# Mutating a minibinder against a DUF5640 domain-containing protein

The target is a DUF5640 domain-containing protein from unclassified Oribacterium.

Target sequence: MEDLEGLWSIDEITSYRFKKNGTGALVLPEHSYSFTYTLEEDILEMDFEKEKLRDSTFKVSVVDGVMNLQCLDEFFENEFVLEKSED

Starting binder sequence: SRRERRERFREHAEEFEIYEAAVEERYEAFMDIIKNPELSKEEKRAKIKEALREILREKGVTDEEAIEALVDYAAGPGGRILFGQLYKPAQ

The two are predicted to dock like this:
């Protein structure tokens, strides 16, 4: 099972936070959007609390503090690289 | 550092809220660009940037530094993932 726990930066403004209890958030400087998630093998599914937000499915890998997310939906860019934040 | 990122972004916090609202309001227009198979990735990015500049100015953003920071953010990985997460297609 991949260890997703922590704060993972997409860029200098945007991060994902994952907690071991299956909750997390898309974090922005002034607010965040909470979600629940499941991880089965390497498939990450996120279910956001706010109705307007899209639920998402990614293929995930974590190696040496770097998280790669591959979106399975053609409408996204296919890959995002996140680095684990201090804290 | 987190403090440095938050301090820099704080200067544009009001404009960022306008950006989020504008993207939600104009979601279909952005999706029309993104799904257009006749456009290269570079052409799509350019069209999205120009659309965003026009929308921000239309909504009353006058700070050109803020506009360019938001346009750059929107074209980067954070902006792309935020767009994909924040907005459902219209029914």
């Amino acid at each position: 099972m991949e260890d997703l726990e922590g704060l993972w930066s997409i860029d200098e403004i945007t991060s994902y936070r994952f907690k071991k209890n299956g909750t997390g958030a898309l974090v922005l400087p002034e607010h965040s959007y909470s979600f629940t998630y499941t991880l089965e093998e390497d498939i990450l599914e996120m279910d956001f609390e706010k109705e307007k937000l899209r639920d998402s499915t990614f293929k995930v890998s974590v190696v040496d503090g770097v998280m790669n997310l591959q979106c399975l939906d053609e409408f996204f860019e296919n890959e995002f690289v996140l680095e684990k934040s201090e804290d | 550092s987190r403090r440095e990122r938050r301090e820099r972004f704080r200067e544009h916090a009001e404009e960022f809220e306008i950006y989020e609202a504008a993207v939600e309001e104009r979601y279909e227009a952005f999706m029309d660009i993104i799904k257009n198979p006749e456009l290269s990735k570079e052409e799509k990015r350019a069209k999205i940037k120009e659309a965003l500049r026009e929308i921000l100015r239309e909504k009353g953003v006058t700070d050109e530094e803020a506009i360019e920071a938001l346009v750059d953010y929107a074209a980067g990985p954070g902006g792309r993932i935020l767009f994909g997460q924040l907005y459902k297609p219209a029914q």

All structures and binding effects here are computed rather than measured, and may be mistaken.

1. In the starting binder, Phe9 and Tyr73 rest against target Ile13, with Tyr73 also hydrogen-bonding to target Thr14. Binder Lys41 forms a salt bridge with target Glu77, and binder Pro77 touches target Ile10. Is binding gained or reduced with F9K, K41N, Y73Q and P77W together? Greatly reduced, the prediction says, and no reliable bound structure emerges. Replacing the aromatic rings around target Ile13 with polar groups may be responsible, but no mutation can be singled out.

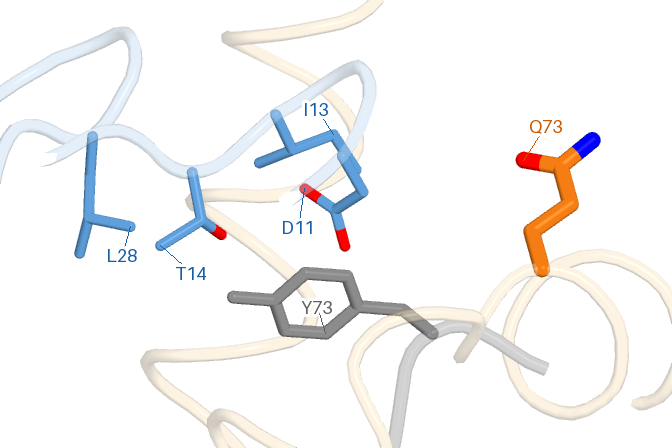
Y73Q is overlaid on the starting pose near target Asp11, Ile13, Thr14 and Leu28, with the old side chain gray, the new one orange and target residues blue. The close-ups each come from a single predicted structure, whose polar contacts are dashed; some don't hold up in repeat predictions, and the text doesn't count them.

2. On the binder's first helix, Arg5 touches target Glu12, Phe16 lies on target Leu28, and Ile34 grazes target Phe75. Binder Arg80, in the fourth helix, meets target Glu77 and Phe80. Does combining R5F, F16Q, I34A and R80F strengthen binding? No, predicted binding gets weaker. The binder's new Phe5 reaches target Ile13, and its Ala34 and Phe80 reach target Phe76, but its Gln16 only brushes target His31. Lost cover over target Leu28 plausibly outweighs the gains, though this variant cannot separate the effects.

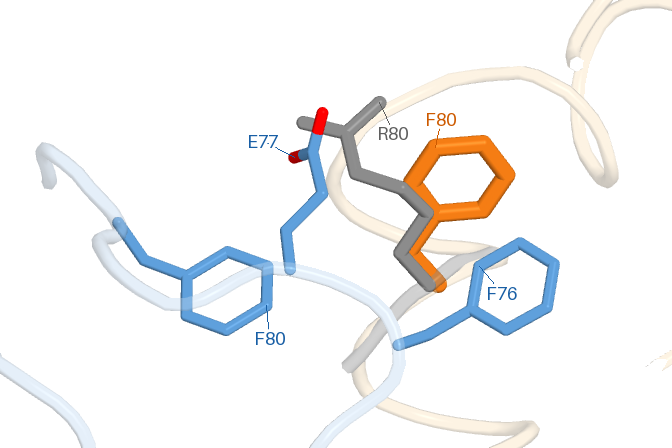
R80F is shown with target Phe76, Glu77 and Phe80.

3. Binder Arg45, in the second helix, only skims target Glu77. Does R45F improve binding, or is it a liability? Neither; it is predicted to be neutral. The phenylalanine finds no lasting contact, so this position probably contributes little to the interface.

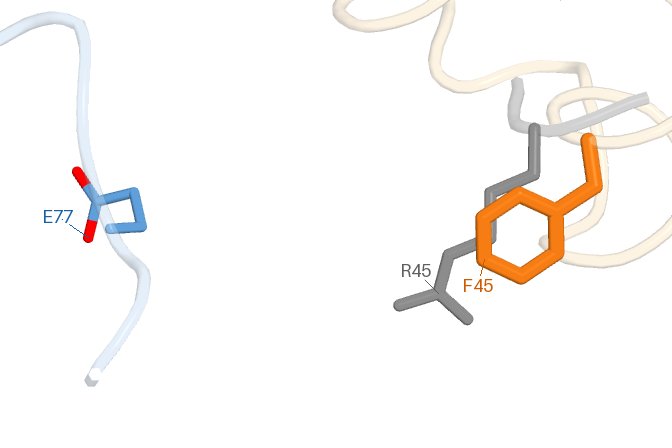
R45F is shown with target Glu77.

4. Binder Arg5 sits against Glu12 in a target loop. Does R5K weaken or strengthen binding? Neither; modelled binding holds steady. Lysine keeps the contact, and either long, positive side chain seems to suit this acidic neighbor.

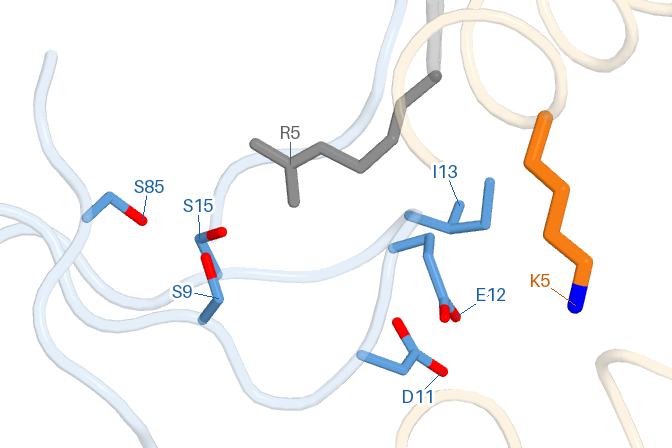
R5K is shown with target Ser9, Asp11, Glu12, Ile13, Ser15 and Ser85.

5. Tyr73, in the binder's third helix, leans on target Ile13 and hydrogen-bonds to target Thr14. If the running best acquires Y73W, which way would binding move? Upward, by the prediction. Tryptophan keeps both interactions and also reaches target Leu28, probably covering this hydrophobic patch more fully. Elsewhere, binder Phe9 gains target Leu28 and binder Leu82 gains target Tyr33, although binder Glu20 loses its hydrogen bond to target His31. This variant becomes the running best.

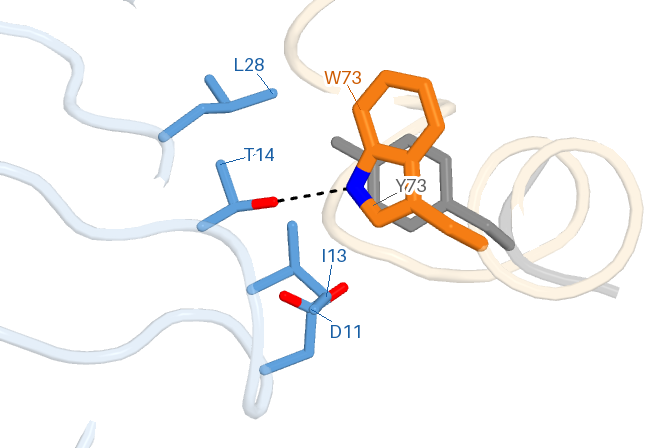
Y73W is shown with target Asp11, Ile13, Thr14 and Leu28.

6. Binder Phe16 now lies across target Leu28 and His31. Would F16L count as an affinity-maturing change? No, it erodes predicted affinity. Leucine touches the same residues, so the contacts do little to explain the drop. A broad, flat ring may simply fit this surface better.

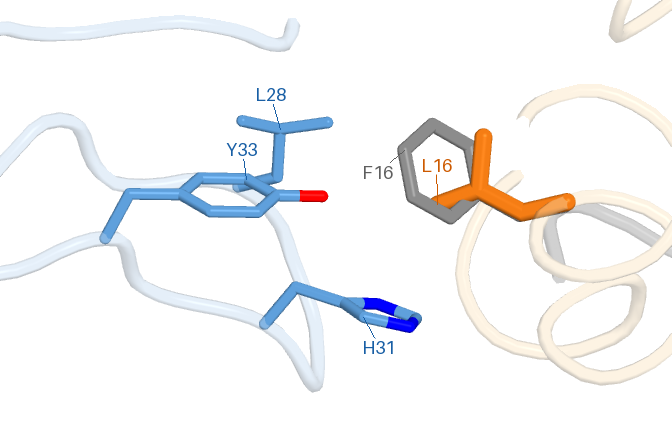
F16L is shown with target Leu28, His31 and Tyr33.

7. Ala13, in the binder's first helix, touches target Glu30. Is binding gained or reduced with A13S? Neither; it is essentially unchanged in the model. Serine keeps the contact and adds no hydrogen bond, suggesting that either small residue will do.

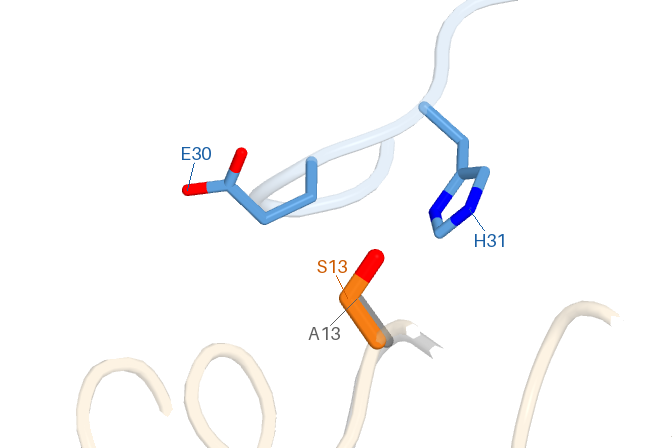
A13S is shown with target Glu30 and His31.

8. Binder Arg8, Glu50 and Arg80 have no stable target contact in the running best, while binder Trp73 engages target Ile13, Thr14 and Leu28. Do R8L, E50A, W73F and R80K together strengthen binding? No, computed binding stays about the same. The binder's Leu8 and Ala50 remain uninvolved, and its Lys80 touches target Phe80. Binder Phe73 still covers target Ile13 and Leu28 but cannot hydrogen-bond to target Thr14. Hydrophobic coverage may therefore matter more than that bond, unless the other mutations mask a loss.

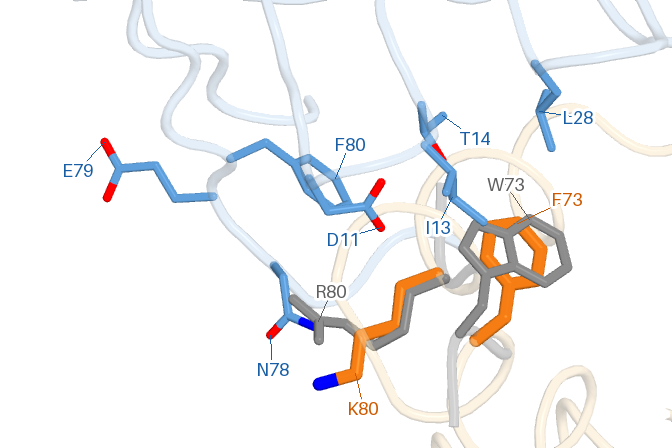
W73F and R80K are shown with target Asp11, Ile13, Thr14, Leu28, Asn78, Glu79 and Phe80.

9. The running best still has Arg80, with no persistent partner on the target. Does R80I improve binding, or is it a liability? Neither; the prediction is neutral. Isoleucine settles against target Phe76 and Phe80, yet these added contacts bring no evident benefit.

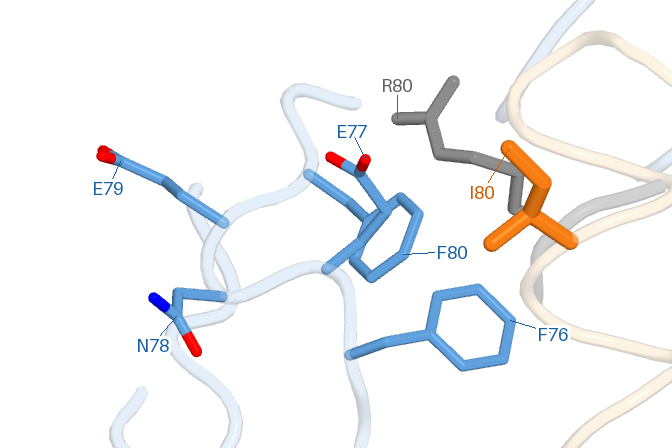
R80I is shown with target Phe76, Glu77, Asn78, Glu79 and Phe80.

10. Binder Arg2 touches target Glu12, binder Phe16 covers target Leu28 and His31, binder Glu24 pairs with target Lys52, and binder Pro77 meets target Ile10. Does the combination of R2N, F16S, E24W and P77V weaken or strengthen binding? It weakens predicted binding sharply, leaving no trustworthy model of the complex. Losing the ring at binder position 16 is a reasonable suspect, since even leucine falls short there, but the broken salt bridge or the other mutations could contribute.

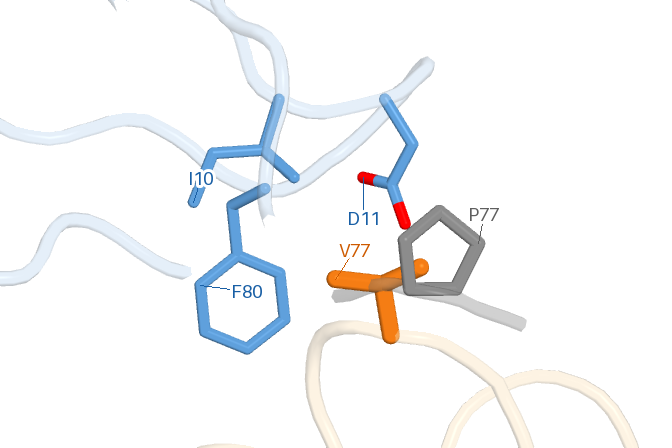
P77V is shown with target Ile10, Asp11 and Phe80.

11. Binder Ala74 has no regular target contact. In the running best, the binder's Gly84 lightly touches target Phe75 and Phe76, its Gln85 grazes target Arg54 and Phe76, and its Tyr87 grazes target Lys52 and Arg54. If the running best acquires A74G, G84K, Q85M and Y87D, which way would binding move? Upward, according to the model. Binder Met85 nestles among target Leu26, Tyr33, Phe48 and Leu53 and makes a backbone hydrogen bond with target Arg54. Binder Lys84 lies on target Phe58 and Cys71 and forms a salt bridge with target Asp73. Binder Asp87 pairs with target Arg54, while binder Gly74 stays uninvolved. A flexible, nonpolar methionine in a hydrophobic pocket is an appealing explanation, but the credit belongs to the set. All four mutations enter the running best.

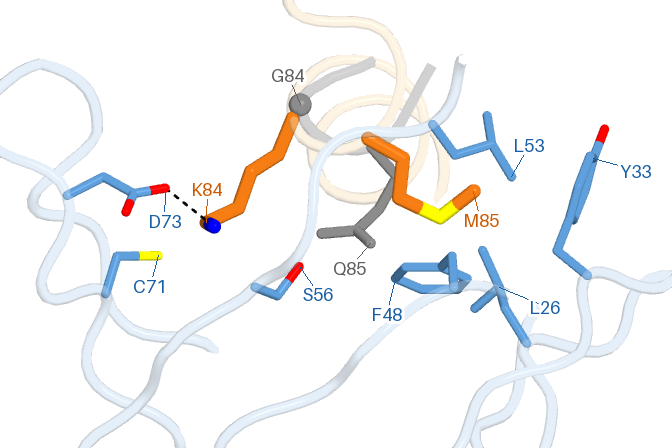
Q85M and G84K are shown with target Leu26, Tyr33, Phe48, Leu53, Ser56, Cys71 and Asp73.

12. Asp87, in the loop after the binder's fourth helix, forms a salt bridge with target Arg54. Would the reversion D87Y count as an affinity-maturing change? Yes, it matures predicted affinity. Tyrosine gives up the charge pair but lies against both target Arg54 and Phe76, and binder Met31 gains target Phe75. Ring packing seems to be worth more here than the salt bridge, which suggests that the previous variant improved despite Y87D. This becomes the running best.

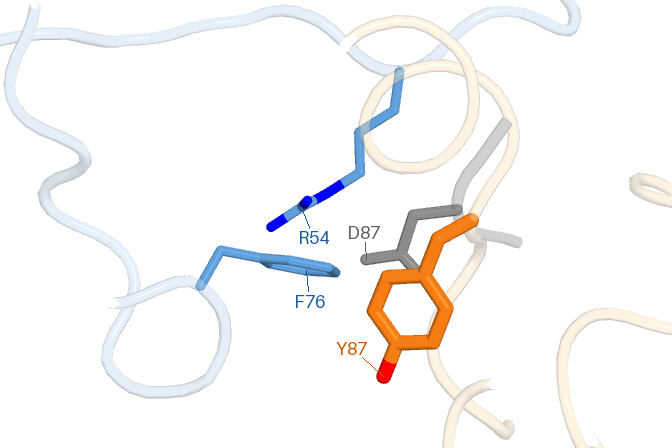
D87Y is shown with target Arg54 and Phe76.

13. The binder's Phe16 covers target Leu28 and His31, its Glu24 pairs with target Lys52, its Lys35 rests on target Phe75, and its Leu82 on target Tyr33. Is binding gained or reduced with F16Y, E24Y, K35E and L82E together? Heavily reduced, in the prediction. Binder Tyr16 keeps only target His31, binder Tyr24 touches target Lys52 without a salt bridge, and binder Glu35 loses contact. Binder Glu82 merely skims target Leu28, His31 and Tyr33. A charge beside that largely nonpolar surface is probably costly, though its share cannot be isolated.

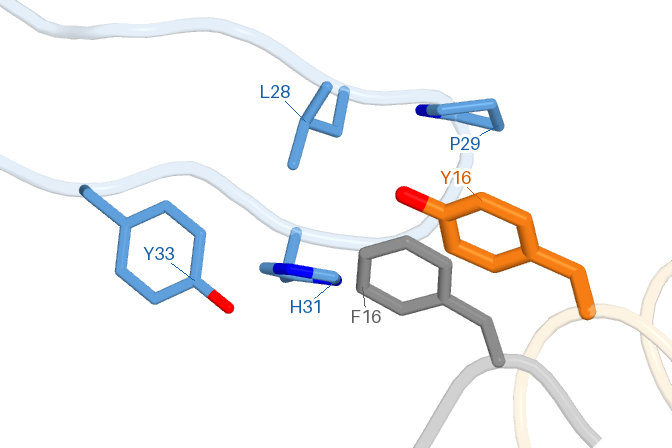
F16Y is shown with target Leu28, Pro29, His31 and Tyr33.

14. Binder Ile34 makes glancing contact with target Phe75 and Phe76. Does I34L strengthen binding? No, expected binding stays about the same. Leucine sits more firmly on target Phe76, but exchanging similar hydrophobic side chains at this margin appears to matter little.

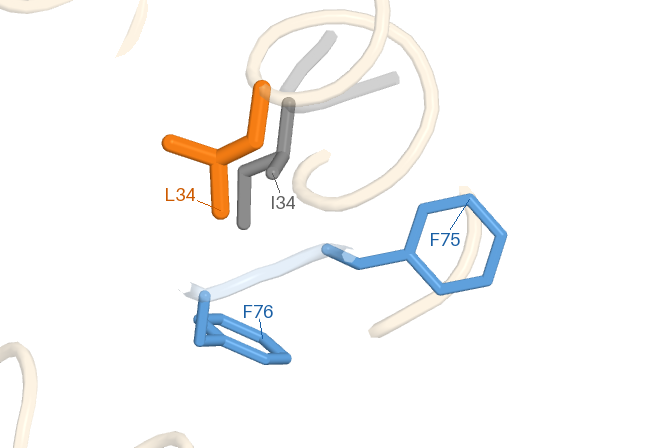
I34L is shown with target Phe75 and Phe76.

15. Binder Arg80 now rests on target Phe80. Does R80K improve binding, or is it a liability? Neither; it is modelled as neutral. Lysine makes the same contact, which, like the isoleucine result, points to a tolerant position.

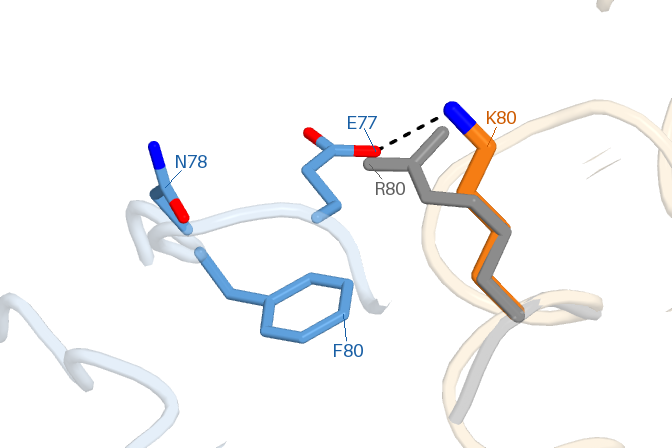
R80K is shown with target Glu77, Asn78 and Phe80.

16. Binder Phe9 spans target Ile13, Leu28 and Pro29. Does F9L weaken or strengthen binding? It weakens predicted binding severely. Leucine retains only target Ile13, apparently lacking the reach to bridge the patch. Being hydrophobic is evidently not enough at this position.

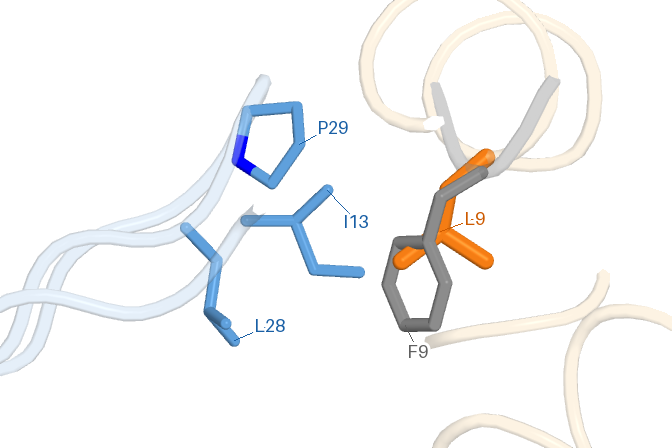
F9L is shown with target Ile13, Leu28 and Pro29.

The best design overall is variant 12, which carries Y73W, A74G, G84K and Q85M. It is predicted to bind far better than the starting binder, with a confidently modelled interface.

Final binder sequence: SRRERRERFREHAEEFEIYEAAVEERYEAFMDIIKNPELSKEEKRAKIKEALREILREKGVTDEEAIEALVDWGAGPGGRILFKMLYKPAQ

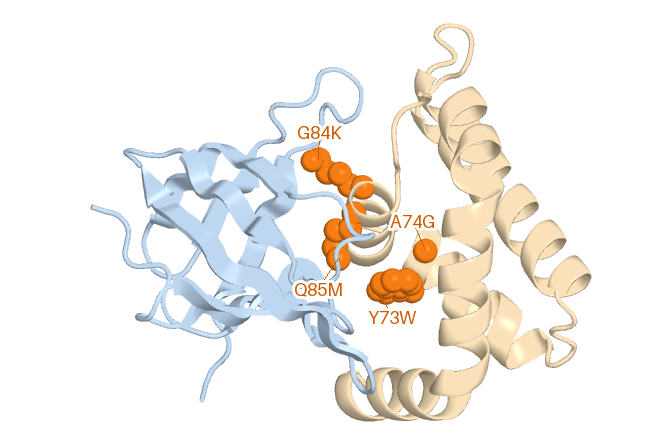
The final complex is shown with the target pale blue, the binder pale orange and the side chains that differ from the start as orange spheres.

Against this target, the predictions favor aromatic cover of the surface formed by its Ile13, Leu28, Pro29 and His31. That means phenylalanine at binder positions 9 and 16, and tryptophan rather than tyrosine at 73, where phenylalanine may also serve. They also favor tyrosine over aspartate at binder position 87, against target Arg54 and Phe76.

The best model places binder Met85 in the pocket of target Leu26, Tyr33, Phe48 and Leu53, with the binder's nonpolar Ile81 and Leu82 alongside, though none is tested alone. Binder Lys84 is less certain, since it ends up near the like charge of target Arg54. Binder Arg5 and Arg10 complement target Glu12 and Glu30, and binder Glu24 complements target Lys52.

Binder positions 5, 13, 34, 45 and 80 tolerate the single mutations tried, without predicted gain. The clearest thing to avoid is shrinking the rings at binder positions 9 and 16 to leucine. On the weaker evidence of combined mutations, also avoid polar or charged replacements at 9, 16, 73 and 82, and the loss of Glu24 or Pro77 from the binder.